# Fitting a minibinder to a Salmonella ProQ/FinO protein

The starting design is a 70-residue helical minibinder resting against a ProQ/FinO domain-containing protein from Salmonella enterica. Every structure here is predicted, and every binding outcome is inferred from those structures rather than measured.

Target sequence: MAPPAPDAEKTTTPVTETPPLKKQLPPSGLNKKQRKYLRRKQERRDILRNGRQKLPLFRQLFPLLWPEDNAFRPIKVGILSDVEMFINENPGCGLSLHDCRCVLSWVTGRLTYLCLFSHGAARYDLDGVPSGTVSDRDVFYARQTTERILRFLDRKPADEALLTTSQGDRNEKND

Starting binder sequence: NDDPNEPVSEAEFRKAVRELLKLFKIAKRQGGNEAITSSEIKSLARKIDRYLDQNPKEHDKLFPDMHGYQ

Predicted starting complex, target first:
Amino acid sequence: MAPPAPDAEKTTTPVTETPPLKKQLPPSGLNKKQRKYLRRKQERRDILRNGRQKLPLFRQLFPLLWPEDNAFRPIKVGILSDVEMFINENPGCGLSLHDCRCVLSWVTGRLTYLCLFSHGAARYDLDGVPSGTVSDRDVFYARQTTERILRFLDRKPADEALLTTSQGDRNEKND
Amino acid sequence: NDDPNEPVSEAEFRKAVRELLKLFKIAKRQGGNEAITSSEIKSLARKIDRYLDQNPKEHDKLFPDMHGYQ
């Protein structure tokens, strides 16, 4: 059973004789945190792009919510449940619930929307009926969100491109 | 001016961003949070959003967290 093969020395000659002058470098490429950050960044970009694209149809379906063109009003807390009910009752309307989530995500991140948040400002439902008010907590979050957006926009484009992969878990203030 | 089709230059955009950020820093330092709803803040916000609408590739770089719609 022992094949008199040529000495295993030839077949086992390692090609690992790199002269290691110093300790080995860490593995190259993107680590797990960097890949997760880039994936989340792309997902959010896709959500916002879809929301912007679907906004005109959303305005046509709910014209009383934001009756002035190119303007917004604070939306009712829980308005997404009302939207879901509408979509379930009108399956051919041209928007999915996902599309409407994207629209609301895009709108609520607009500076012109966030700046509407002041103490006691009214919120409106899909029929344009006042439904609650903007609380002090909501104003606080709107101000923090606005500042975060402005700081991001204030970055130089070259610095943004170089640093985005190293900032994978910087959004710890998300709810 | 509220014309949504009026072009906004990159220089105007960057100035508006810096000015609005400065106003937020001043209000925060003074502790007068009720003063942040001025018409100047709204005008700057409209200019910034108009630039982003006119420059969709730049808008695609933005990742705000959206909490308030739920």

The binder's first helix lays Phe13, Val17, Leu20 and Leu21 against a hydrophobic patch around target Leu150 and Leu153. On its third helix, Asp49 forms a salt bridge with target Arg110 and hydrogen-bonds to the neighboring backbone. Its fourth helix reaches both the hydrophobic patch and a positively charged stretch around target Arg45.

Each round replaces binder residues in the baseline, the best design so far.

## Round 1: Position 60

What does glutamate in place of Asp60 do on the fourth helix?

Result: It comes out ahead in the prediction and enters the baseline. Asp60 rests on target Arg45, hydrogen-bonds to it through the backbone and forms a salt bridge with Arg49. Glu60 lies against both arginines and forms salt bridges with target Arg49 and Arg52. Its extra methylene plausibly carries the negative charge farther into this basic patch. The binder also shifts, pairing its Lys61 with target Glu160.

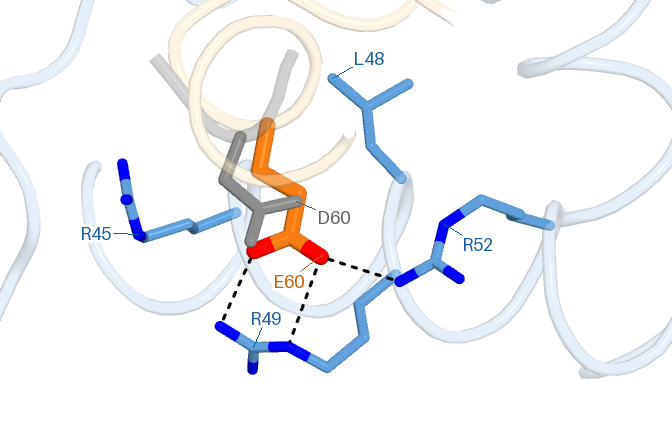
Glutamate (orange) in place of Asp60 (gray), with target Arg45, Leu48, Arg49 and Arg52 (blue). In every panel, a dashed line is a polar contact in that particular model; a bond that most other predictions lack is treated as absent in the text.

## Round 2: Positions 21, 60, 61 and 67

How does methionine in place of Leu21 on the first helix fare alongside lysine, phenylalanine and arginine in place of Glu60, Lys61 and His67 on the fourth?

Result: The set is predicted to be damaging. Met21 keeps leucine's contacts, while Arg67 only grazes target Tyr141, where histidine rested. Lys60 and Phe61 give up the old salt bridges and meet target Lys41 and Leu48, respectively, as the binder moves. Reversing the charge beside the target's arginines is a likely cost, though this round cannot isolate it.

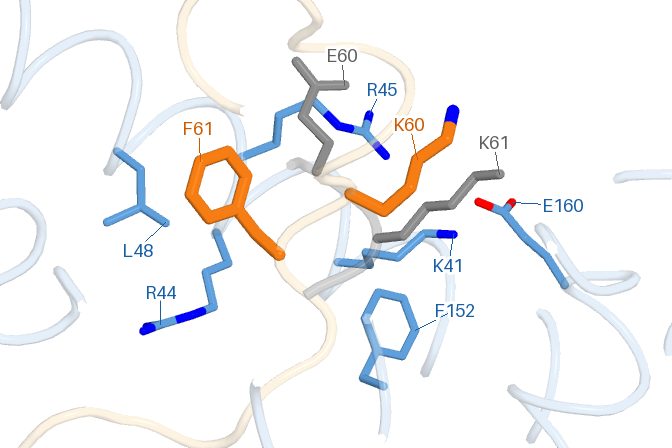
Lysine and phenylalanine in place of Glu60 and Lys61, with target Lys41, Arg45, Leu48 and Glu160, the old binder overlaid on the new pose.

## Round 3: Position 62

What follows from tyrosine in place of Leu62 on the fourth helix?

Result: This variant falls behind in the prediction. Both side chains touch target Ile149, Phe152 and Leu153, so their contacts alone do not explain it. The bulkier, hydroxyl-bearing ring may fit this hydrophobic site less comfortably: the binder shifts, and its Glu60 no longer lies against target Arg49.

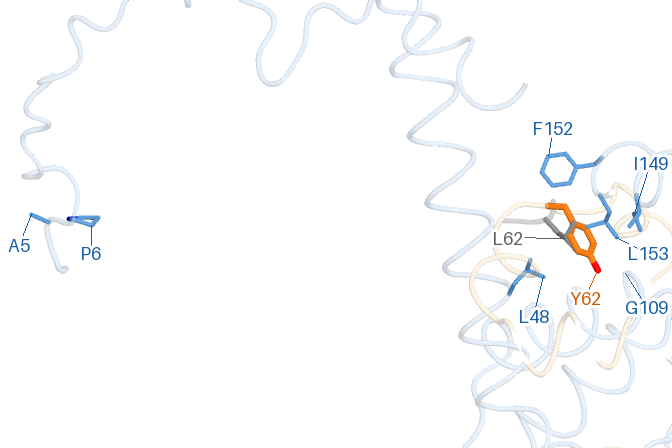
Tyrosine in place of Leu62, with target Ile149, Phe152 and Leu153.

## Round 4: Positions 52, 61, 62 and 68

What about methionine in place of Leu52 on the third helix, asparagine and tryptophan in place of Lys61 and Leu62 on the fourth, and methionine in place of Gly68 in the tail?

Result: Together they come out behind in the prediction. Met52 still touches target Leu153, and Met68 reaches Phe117 and Tyr141 where glycine offered little. However, Asn61 trades the salt bridge with target Glu160 for a hydrogen bond to Lys41, and Trp62 loses target Leu153. A large ring may again be awkward at position 62, although the other replacements could contribute.

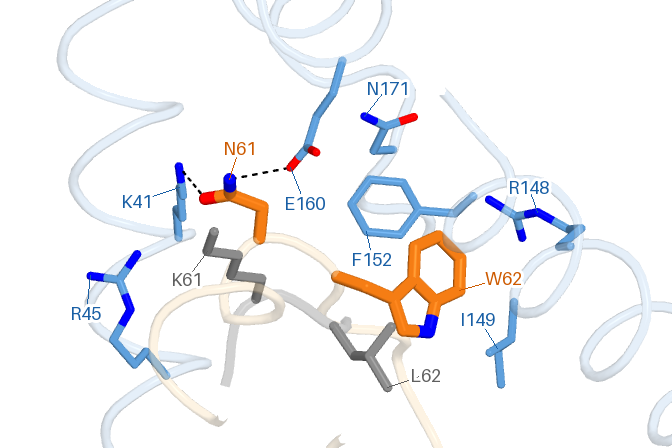
Tryptophan and asparagine in place of Leu62 and Lys61, with target Lys41, Ile149, Phe152 and Glu160.

## Round 5: Position 69

How does glutamine in place of Tyr69 work in the tail?

Result: The replacement is predicted to be damaging. Tyr69 nestles against target Leu80, Leu104 and Ser105, whereas Gln69 finds no lasting partner and the binder repositions. Flexible, polar glutamine probably cannot supply the broad packing surface of a ring.

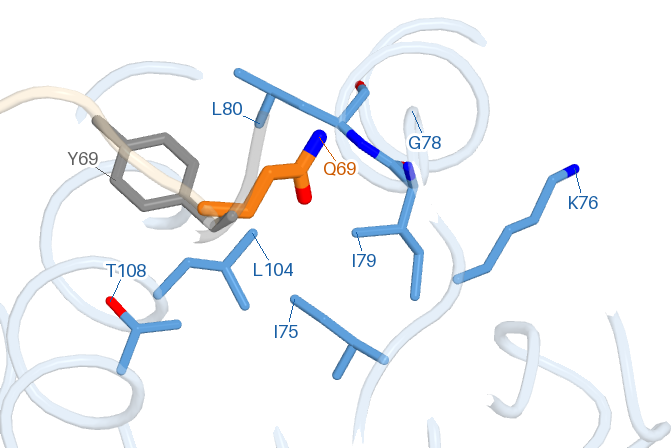
Glutamine in place of Tyr69, with target Ile75, Leu80, Leu104 and Thr108.

## Round 6: Positions 24, 32, 64 and 65

What happens with valine in place of Phe24 on the first helix, serine in place of Gly32 in a loop, and phenylalanine in place of both Pro64 and Asp65 on the fourth helix?

Result: The combination is predicted to be advantageous and becomes the baseline. The binder resettles, with Phe64 against target Tyr37, Arg40, Lys41 and Arg44, where proline met Arg44, Ile47 and Leu48. Phe65 exchanges aspartate's hydrogen bonds around target Thr108 and Tyr141 for packing against Arg148 and Phe152. Val24 keeps target Thr146 and swaps Arg143 for Glu147, while position 32 still lacks a steady partner.

Rings can lie against other rings and the long stems of arginine and lysine. That may help here, but no single replacement can take the credit.

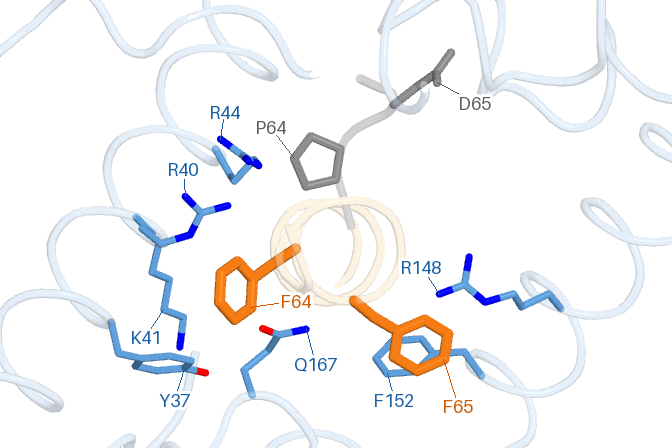
Phenylalanine in place of Pro64 and Asp65, with target Tyr37, Lys41, Arg148 and Phe152, the old binder overlaid on the new pose.

## Round 7: Positions 53, 59 and 67

Where does isoleucine in place of Asp53 on the third helix lead, with valine and methionine in place of His59 and His67 on the fourth?

Result: The prediction puts this design behind. Ile53 touches target Trp106 but forfeits the salt bridge with Arg110. Val59 keeps target Trp106 and loses Leu48. Met67 trades a backbone hydrogen bond to target Arg44 for packing along that helix. The new nonpolar contacts apparently fail to repay the lost interactions.

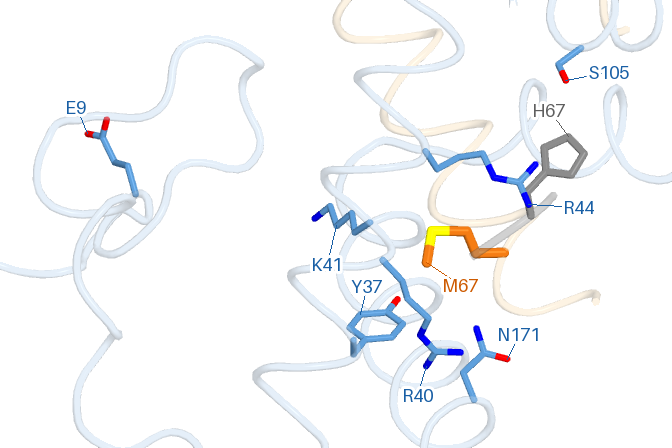
Methionine in place of His67, with target Tyr37, Arg40, Lys41 and Arg44.

## Round 8: Positions 35, 36, 65 and 70

What comes of leucine and alanine in place of Ala35 and Ile36 on the second helix, leucine in place of Phe65 on the fourth, and aspartate in place of the terminal Gln70?

Result: They are predicted to be tolerated, leaving the baseline unchanged. Leu35 firms up a glancing contact with target Arg143, while Ala36 leaves target Cys115 and Arg143 for Ser118. Leu65 keeps target Phe152 without Arg148, and Asp70 loses a backbone hydrogen bond to target Arg40. Gains and losses may cancel.

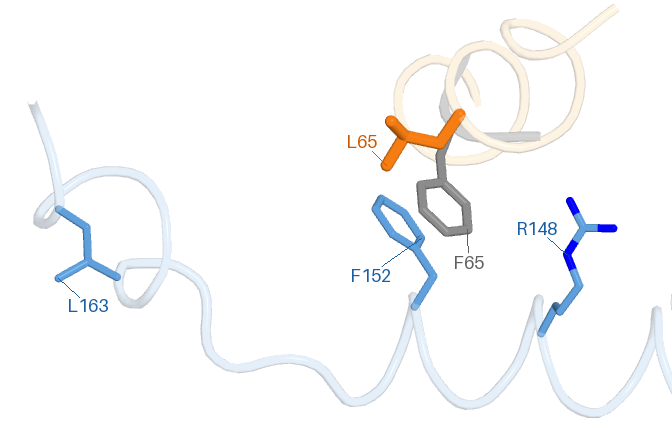
Leucine in place of Phe65, with target Arg148, Phe152 and Leu163.

## Round 9: Position 25

What is the effect of tryptophan in place of Lys25 on the first helix?

Result: The designs come out about level in the prediction, so lysine stays. Lys25 sits near the like charge of target Arg151. Tryptophan removes that possible repulsion but makes no stable contact, suggesting that this position contributes little.

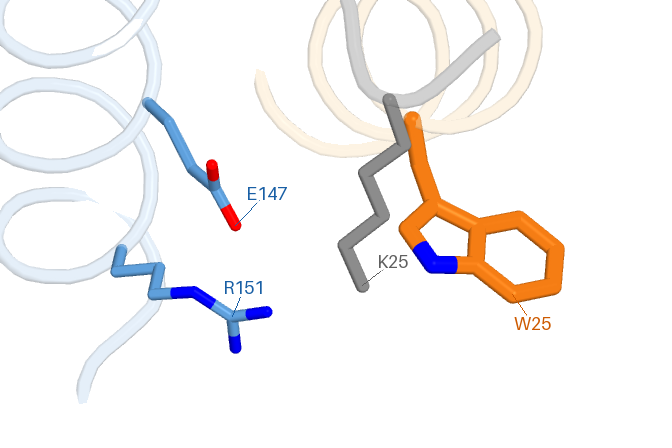
Tryptophan in place of Lys25, with target Glu147 and Arg151.

## Round 10: Position 20

How does tyrosine in place of Leu20 fare on the same helix?

Result: It is predicted to be tolerated and is not carried forward. Leu20 touches target Leu150, and tyrosine reaches Leu111 and Thr146 as well. Losses elsewhere, including binder Ile36 against target Cys115, may offset the wider reach.

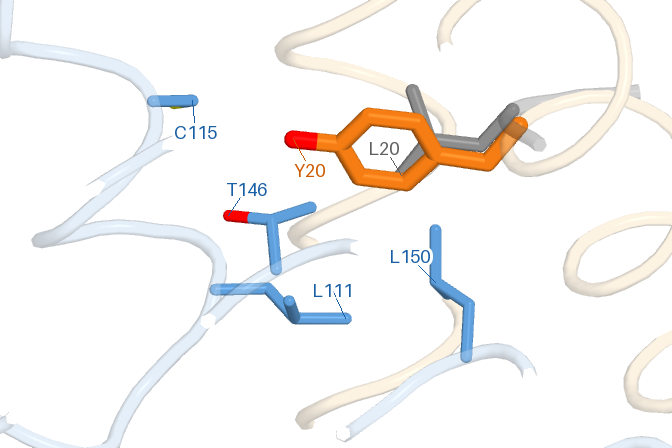
Tyrosine in place of Leu20, with target Leu111, Cys115, Thr146 and Leu150.

## Round 11: Position 63

What does glutamine in place of Phe63 do on the fourth helix?

Result: The prediction is roughly even, and the baseline stands. Phenylalanine contacts target Arg44, Ile47 and Leu48, while glutamine retains only Leu48. This ring's additional packing seems dispensable in the current pose.

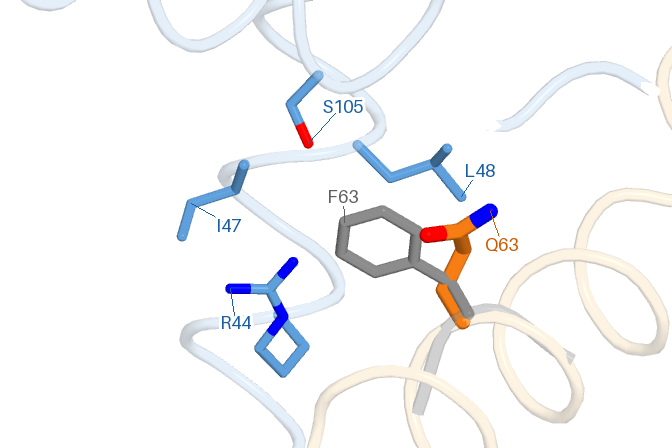
Glutamine in place of Phe63, with target Arg44, Ile47, Leu48 and Ser105.

## Round 12: Position 37

What about serine in place of Thr37 on the second helix?

Result: Serine is predicted to be tolerated, with threonine staying in the baseline. Thr37 merely brushes target Cys115 and Ser118, and serine has no consistent contact, so removing the methyl group probably sacrifices little.

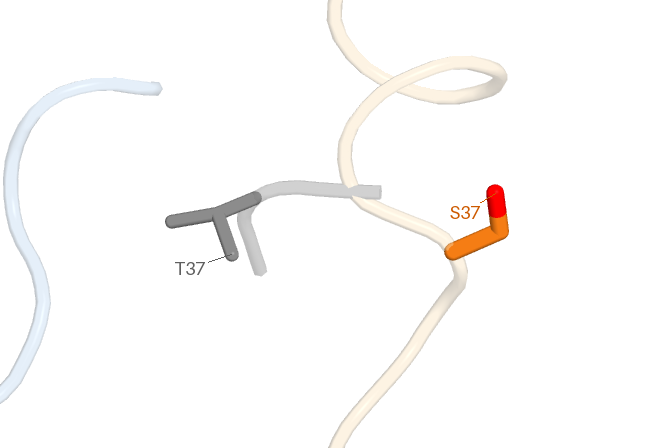
Serine in place of Thr37, the old binder overlaid on the new pose, with no target residue close enough to draw.

## Round 13: Positions 41, 63 and 64

What follows from glycine in place of Ile41 on the third helix, with tryptophan and aspartate in place of Phe63 and Phe64 on the fourth?

Result: This design comes out ahead in the prediction and becomes the baseline. Trp63 keeps phenylalanine's partners, adds target Ser105 and Trp106, and hydrogen-bonds to the backbone of target Arg44. Asp64 exchanges broad ring packing for salt bridges with target Lys41 and Arg45. Gly41 loses most of isoleucine's contact with target Cys115.

A larger ring with a hydrogen-bond donor and an acid facing positive charges both plausibly suit this surface, but their effects are not tested separately.

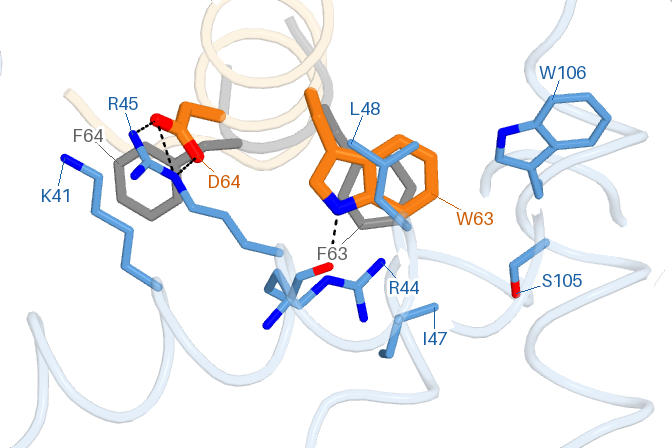
Tryptophan and aspartate in place of Phe63 and Phe64, with target Lys41, Arg44, Arg45, Ser105 and Trp106.

## Round 14: Positions 32, 63, 66 and 69

What happens with tyrosine in place of both loop residue Ser32 and fourth-helix Trp63, aspartate in place of nearby Met66, and phenylalanine in place of Tyr69 in the tail?

Result: These replacements are predicted to be damaging. In a shifted pose, Tyr63 has a backbone hydrogen bond to target Arg44, but its packing shrinks to Leu48. Asp66 leaves target Arg148 and Ile149 for a salt bridge with Arg44. Tyr69 now lies along target Tyr37, Arg40, Lys41 and Arg44, of which phenylalanine keeps only Arg44. Tyr32 loses serine's faint touch on target Arg143. The combined loss of packing probably outweighs the new salt bridge.

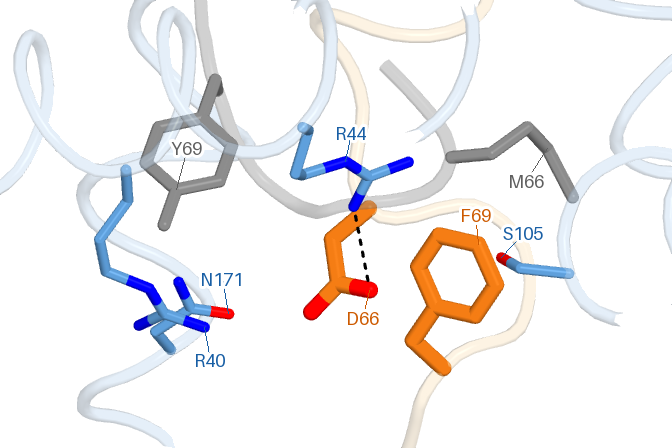
Phenylalanine and aspartate in place of Tyr69 and Met66, with target Arg40 and Arg44, the old binder overlaid on the new pose.

## Round 15: Positions 32, 52 and 69

How do glutamine in place of Ser32 in the loop, asparagine in place of Leu52 on the third helix and phenylalanine in place of Tyr69 in the tail fare together?

Result: They finish behind in the prediction. Gln32 no longer skims target Arg143, polar Asn52 loses target Leu153, and Phe69 again retains only target Arg44. The binder's Phe13 and Val17 also lose contacts at the hydrophobic patch as it moves. Both this disturbance and the missing tyrosine hydroxyl could matter.

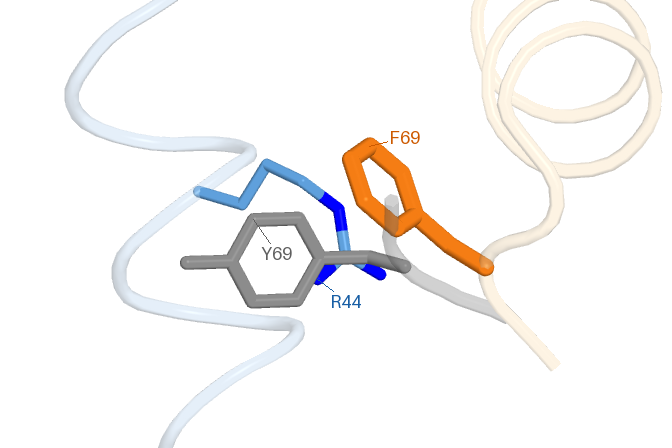
Phenylalanine in place of Tyr69, with target Arg44, the old binder overlaid on the new pose.

## Round 16: Position 21

What is the effect of tyrosine in place of Leu21 on the first helix?

Result: It comes out about level in the prediction, and leucine stays. Both touch target Leu150, but tyrosine trades target Asp154 for Glu147 and hydrogen-bonds to Arg151. That bond may add little because both partners could otherwise bond to water.

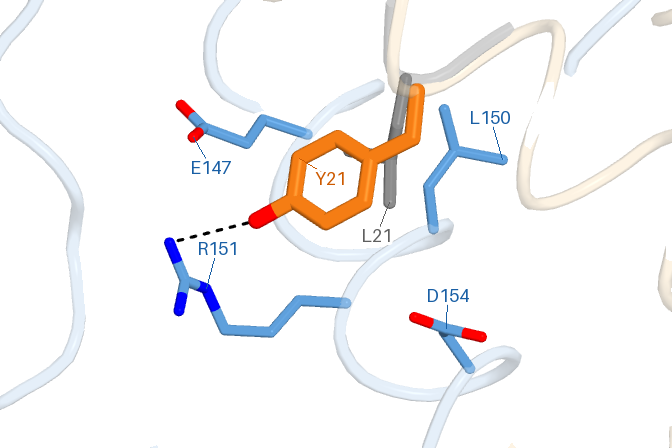
Tyrosine in place of Leu21, with target Glu147, Leu150, Arg151 and Asp154.

## The resulting design

The best design is that of round 13, which comes out far ahead of the start in the prediction and has a confidently modelled interface. It carries Glu60 from round 1; Val24, Ser32 and Phe65 from round 6; and Gly41, Trp63 and Asp64 from round 13.

Final binder sequence: NDDPNEPVSEAEFRKAVRELLKLVKIAKRQGSNEAITSSEGKSLARKIDRYLDQNPKEHEKLWDFMHGYQ

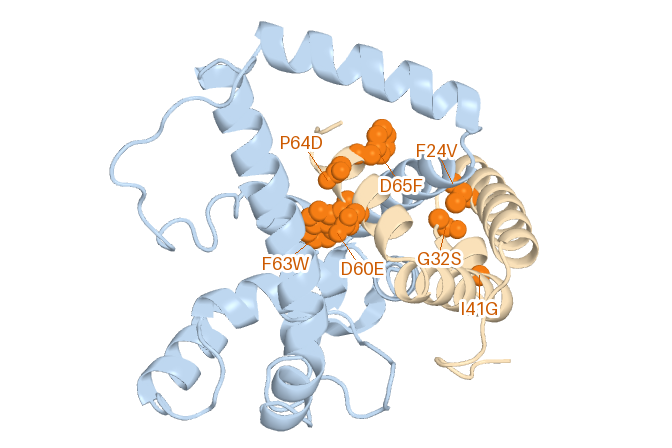
The final complex, with the target pale blue, the binder pale orange and side chains differing from the start as orange spheres.

## What this target wants from a binder

The predictions favor acids facing the target's basic surfaces. Glutamate at binder position 60 is the only gain shown by a lone replacement, and it ultimately pairs with target Arg45. Binder Asp64 meets target Lys41 and Arg45, while binder Asp49, never varied, and Asp53 meet target Arg110.

Around target Ile149, Leu150, Phe152 and Leu153, the favored design uses nonpolar side chains at binder positions 13, 17, 20, 21, 52, 62 and 65. Tyrosine is tolerated at 20 or 21, but leucine is preferred at 62. Binder Trp63 and Tyr69 spread their rings around target Arg44, although tryptophan's support comes only from combined replacements.

The predictions argue against tyrosine at binder position 62 and glutamine at 69. Less directly, they discourage tryptophan at 62, phenylalanine at 69, a polar residue at 52, removing the acid at 53 and putting a positive charge at 60.